# Mutations in a minibinder against Rpo11

The target was DNA-directed RNA polymerase subunit Rpo11 from Methanocalculus.

Target sequence: MNIKILELEKNKIRMVLVGEKHTFMNLLEDEIIKDPSVNVGKYVVEYQFSDPELLVTTDGTKDPLTVIREACERINRSCDEVLTQVGSVVK

Starting binder sequence: SEAERAIRAALEGKFTIEPYPMTEEQLEEFLRVAYLFYEMGERLAELERLRAAGLYKNADALKGLKPN

All structures and binding effects were predicted by computation rather than measured.

Step 1. Carrying P to K at position 19 and R to D at position 43, the design was predicted to bind more strongly than the starting binder. Binder loop position 19 had no steady target contact before or after. In helix 2, R43 had hydrogen-bonded to the backbone of target M1 and packed against target I3, whereas D43 only grazed them. Binder I17 also lost its backbone hydrogen bond to target Q85. These contacts did not explain the gain. Both mutations were carried forward.

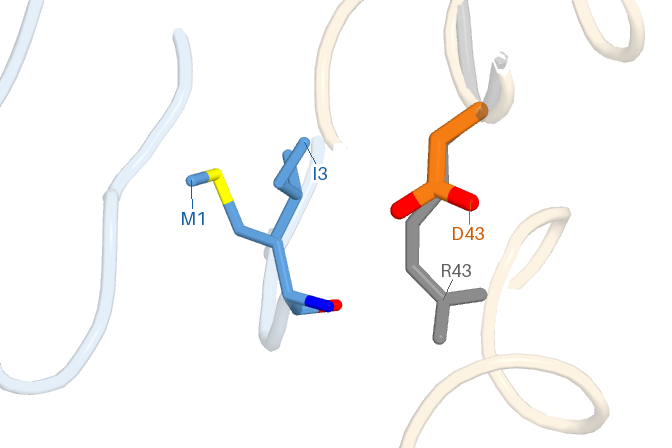
R to D at position 43 beside target M1 and I3, with the old side chain gray, the new one orange and target residues blue. Here and below, any dashes link polar atoms that lie close in one sampled model; some don't hold up in repeat predictions, and the text doesn't count them.

Step 2. Applied together, D to S at position 43 and E to L at position 48 were predicted to be neutral for binding. Binder S43 stayed as marginal as D43. Further along helix 2, L48 still lay against target L65 and R69, but gave up the glutamate's hydrogen bond to target T66 and salt bridge with R69. Binder R51 came off target L8. The running best was unchanged.

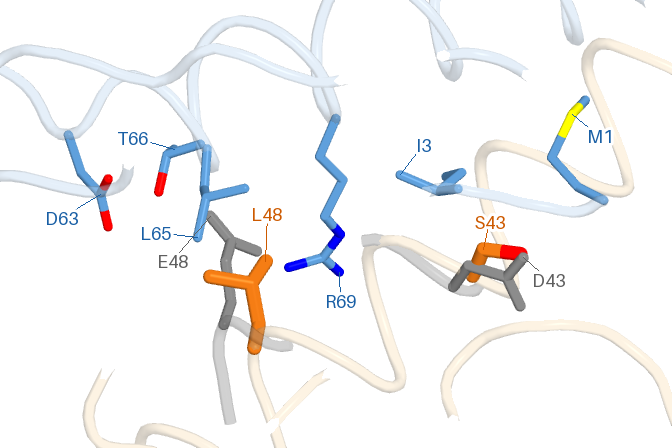
E to L at position 48 and D to S at position 43, with target M1, I3, D63, L65, T66 and R69.

Step 3. The mutant with Y to R at position 38 and Y to W at position 56 was classified as neutral in predicted affinity. In helix 2, R38 kept the backbone hydrogen bond to target N76 and traded packing there for a salt bridge with target D80. In a binder loop, the larger W56 reached target I5 as well as L8. The new contacts brought no net advantage, and neither mutation was kept.

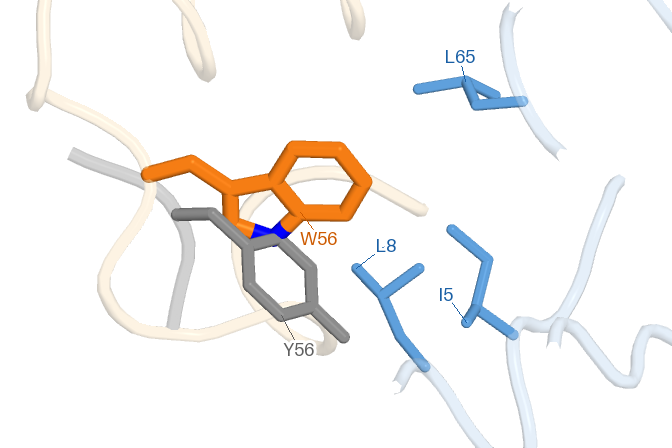
Y to W at position 56, with target I5, L8 and L65.

Step 4. The binder with E to L at position 48 alone was expected to bind about as avidly as the running best. Leucine again preserved packing against target L65 and R69 without the polar bonds, while binder M40 lost target I3 and binder R51 lost target L8. The glutamate's polar bonds seemed dispensable, perhaps because water competes for such partners. E48 stayed.

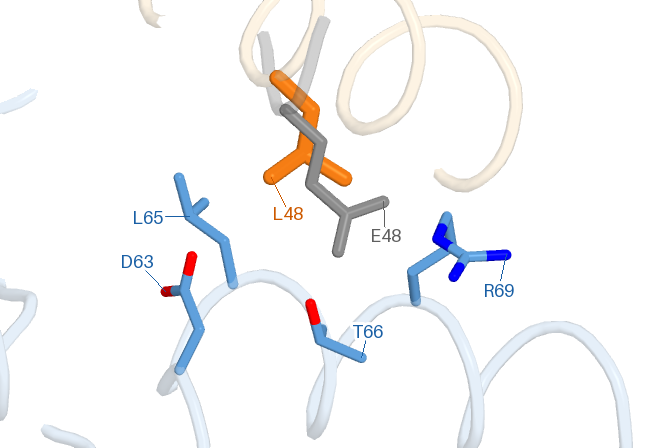
E to L at position 48, with target D63, L65, T66 and R69.

Step 5. Prediction placed L to I at position 47 level with the running best. This helix 2 leucine had touched target I5 and L65, while isoleucine, which branches closer to the backbone, reached only L65. The I5 contact apparently mattered little. L47 was retained.

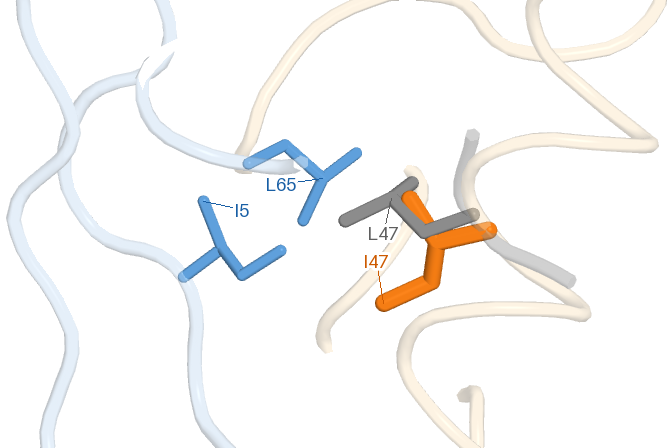
L to I at position 47, with target I5 and L65.

Step 6. With K to R at position 66, the modelled binding was much like that of the running best. The loop lysine had only brushed target M1 and N2, and arginine found no lasting partner, consistent with a peripheral site. Binder L11 lost its packing against target E31 and its backbone hydrogen bond to target S78 at no evident cost. The mutation was dropped.

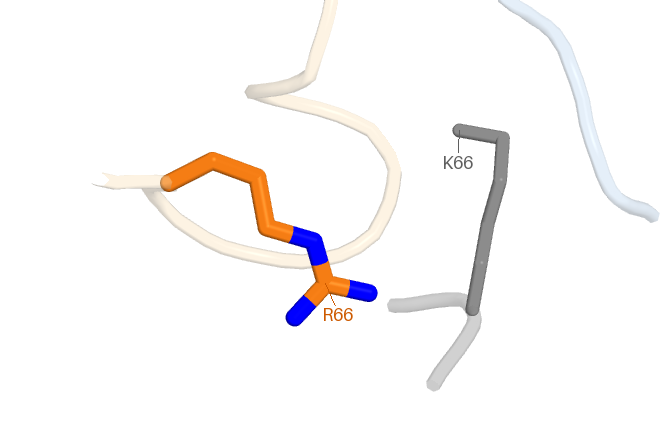
K to R at position 66, with the old binder laid onto the new pose and no target residue near enough to draw.

Step 7. Applied to this binder, M to R at position 40 was predicted to be severely detrimental to binding. From helix 2, methionine had nestled among target M1, I3, L17, F24, L28 and C72. The mutant could not be placed reliably on the target, so its contacts were unknown. The likely problem was a charged group entering a hydrophobic pocket with nothing to compensate it. M40 stayed.

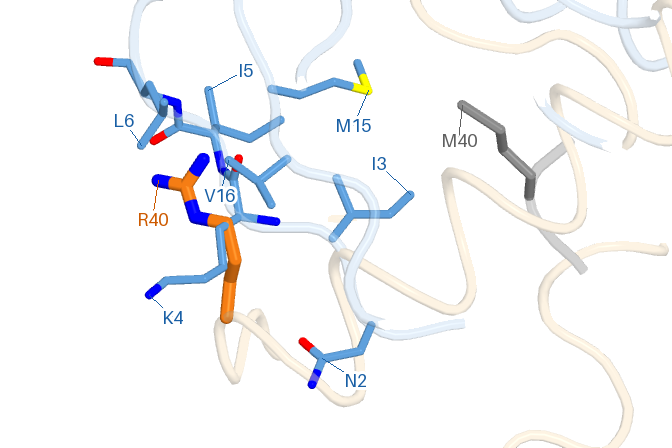
M to R at position 40, with the variant laid onto the earlier design's pose near target residues including I3, I5 and M15.

Step 8. The mutant with E to P at position 29 and Y to L at position 38, both in helix 2, was computed to be affinity-neutral. Position 29 had no stable target contact in either form. Binder L38 still rested on target N76, and although its backbone hydrogen bond to N76 disappeared, binder A34 formed one, possibly compensating. Binder L11 lost its backbone bond to target S78. Neither mutation was adopted.

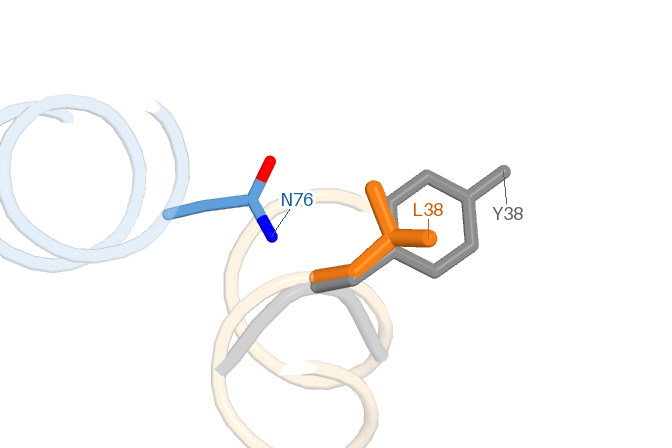
Y to L at position 38, with target N76.

Step 9. The binder with F to E at position 30 and Y to E at position 56 was expected to bind far less avidly than the running best. F30 in helix 2 had covered target C79, V82 and L83, and loop residue Y56 had leaned on target L8. No dependable model of the mutant complex emerged. Setting carboxylates against nonpolar surfaces was a plausible cause, though the damage could not be assigned to either mutation alone. Both were discarded.

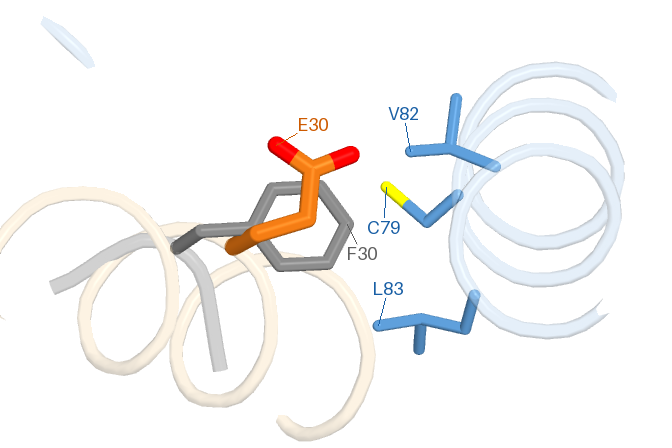
F to E at position 30, with target C79, V82 and L83.

Step 10. Modelling placed I to P at position 17 above the running best. In this binder loop, isoleucine had contacted only target Q85, whereas proline also reached V89. Nearby, binder F15 gained target V86, although binder L11 lost its backbone hydrogen bond to target S78. Proline restricts the backbone and may have settled the loop against the target helix. The mutation was carried forward.

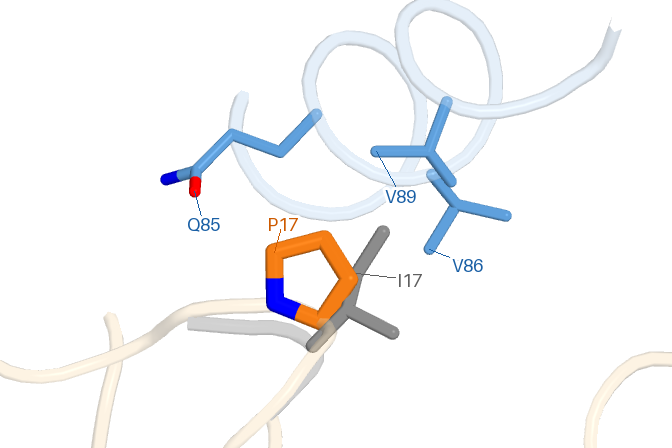
I to P at position 17, with target Q85, V86 and V89.

Step 11. Carrying F to G at position 15, the design was predicted to be a weaker binder than the running best. The loop phenylalanine had lain across target V82, Q85 and V86, with a backbone hydrogen bond to Q85. Glycine held none of these contacts, probably because it removed the ring and loosened the loop. F15 was retained.

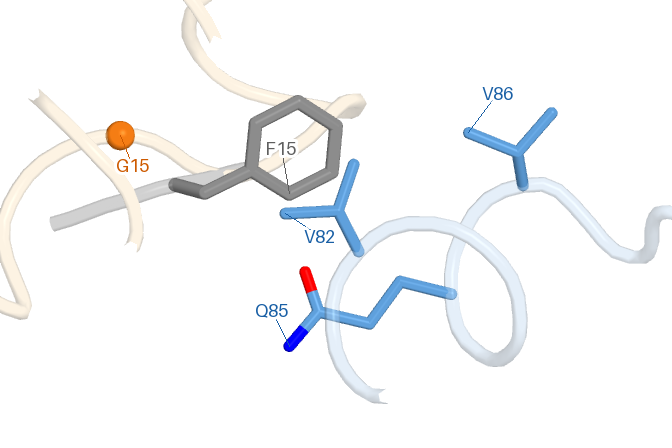
F to G at position 15, with target V82, Q85 and V86.

Step 12. In helix 1, E to L at position 4 was predicted to be neutral for binding. The side chain moved from target L27 to T23, and binder E48 picked up packing against target T66. The more hydrophobic residue seemed merely to swap one partner for another, and it was not kept.

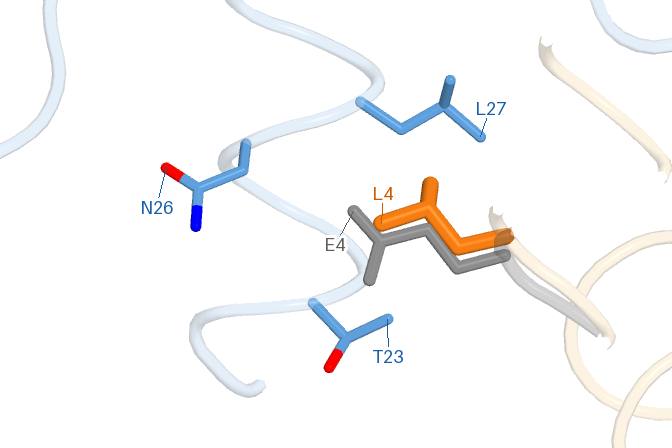
E to L at position 4, with target T23, N26 and L27.

Step 13. For K to L at position 63 with N to R at position 68, the predicted classification was affinity-neutral. Neither original residue had engaged the target steadily. L63 in binder helix 3 only skimmed target I3 and I5, and R68 at the binder's end stayed unengaged, which probably left both too peripheral to matter. The running best stood.

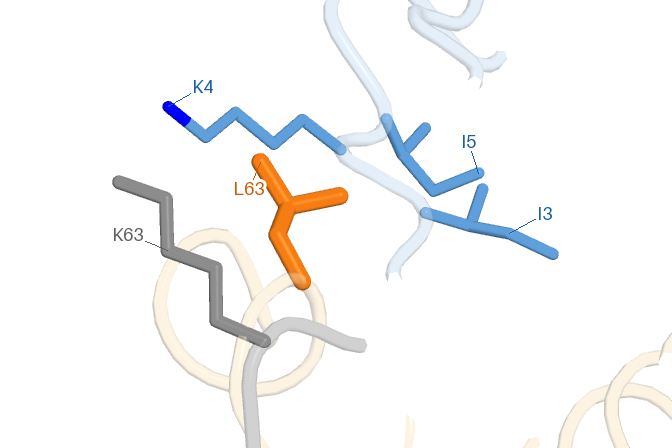
K to L at position 63, with the old binder laid onto the new pose near target I3, K4 and I5.

Step 14. The binder with D to R at position 43, a reversion, was expected to bind about as avidly as the running best. Aspartate had lightly touched target M1 and I3, and arginine just reached I3, which binder M40 no longer packed against. This tolerance hinted that the gain in step 1 owed something to binder K19, although that mutation was never tested alone. D43 stayed.

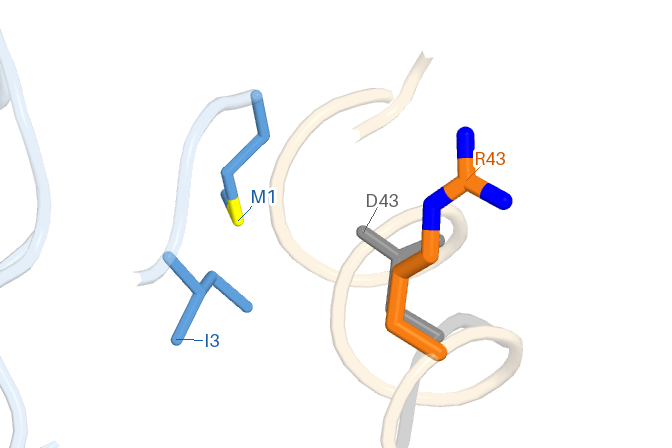
D to R at position 43, with target M1 and I3.

Step 15. The prediction for A to V at position 6 put it above the running best. Alanine in helix 1 had scarcely reached target V82, whereas valine packed against it. The added methyl groups likely filled a gap on the patch shared with binder F15 and F30. V6 was carried forward.

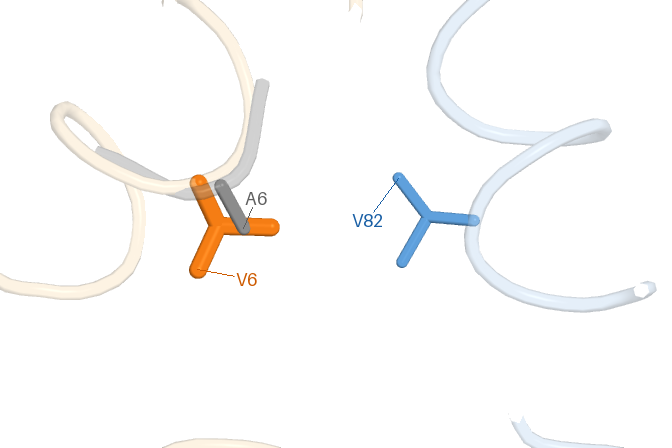
A to V at position 6, with target V82.

Step 16. Carrying S to N at position 1, the binder was predicted to be about as strong as the running best. Serine had only grazed target T23, while asparagine packed against it and formed a hydrogen bond. A bond at a potentially mobile chain end may have been worth little. S1 was retained.

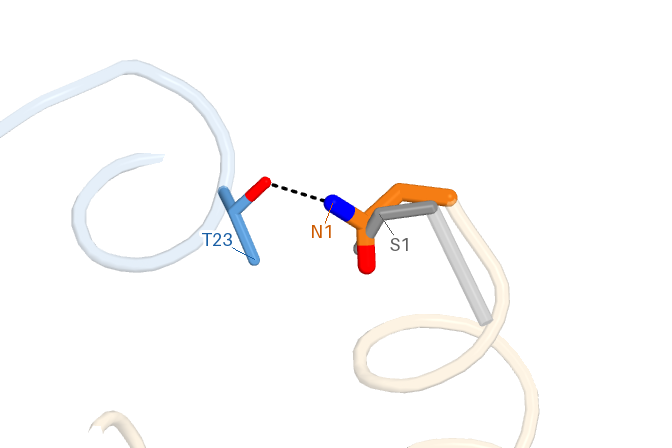
S to N at position 1, with target T23.

Step 17. Applied together in helix 2, V to L at position 33 and R to L at position 51 were predicted to benefit binding. Binder V33 had hardly reached target T23 and L27, while the longer L33 packed against target T23 and F24. Binder L51 kept the contact with target L8 but lost the salt bridge with target D63. Binder E4 also gained target T23, and binder D43 hydrogen-bonded to the backbone of target M1. Fuller packing was a plausible explanation, but neither mutation was isolated. Both were kept.

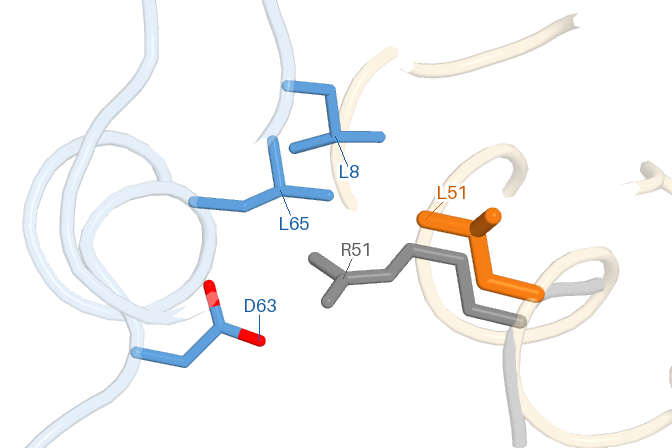
R to L at position 51, with target L8, D63 and L65.

The design from step 17 was the overall best, differing from the start by V6, P17, K19, L33, D43 and L51. It was predicted to bind far better than the starting binder, and its interface was modelled with confidence.

Final binder sequence: SEAERVIRAALEGKFTPEKYPMTEEQLEEFLRLAYLFYEMGEDLAELERLLAAGLYKNADALKGLKPN

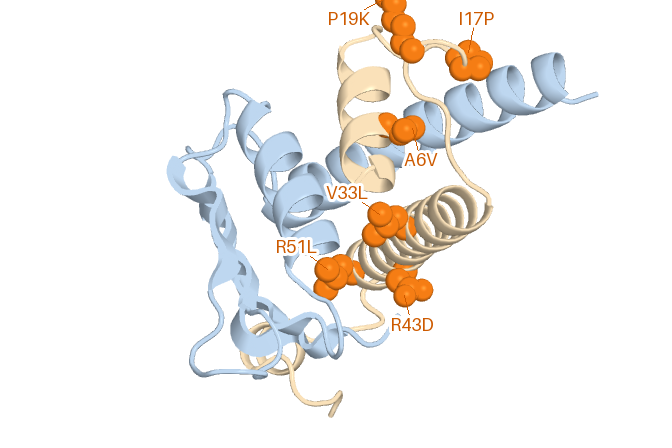
The final complex, with the target pale blue, the binder pale orange and the side chains that differ from the start as orange spheres.

Against this target, the predictions favored well-fitted hydrophobic side chains. Binder helix 2 carried much of the interface, with M40 in the pocket around target F24, L28 and C72, the untested F37 beside it, and F30 over target C79, V82 and L83. Along the target helix from V82 to V89, they favored valine over alanine at binder position 6, phenylalanine over glycine at 15 and proline over isoleucine at 17. Leucines at binder positions 33 and 51 were favored as a pair, as were K19 and D43, although position 43 also tolerated serine and arginine.

The changes to avoid, by these predictions, were arginine at binder position 40, loss of the ring at 15, and glutamates at 30 and 56 together. Binder positions 4, 38, 47 and 48 and the chain ends accepted the substitutions tried without benefit, and an extra hydrogen bond or salt bridge was no guarantee of stronger predicted binding.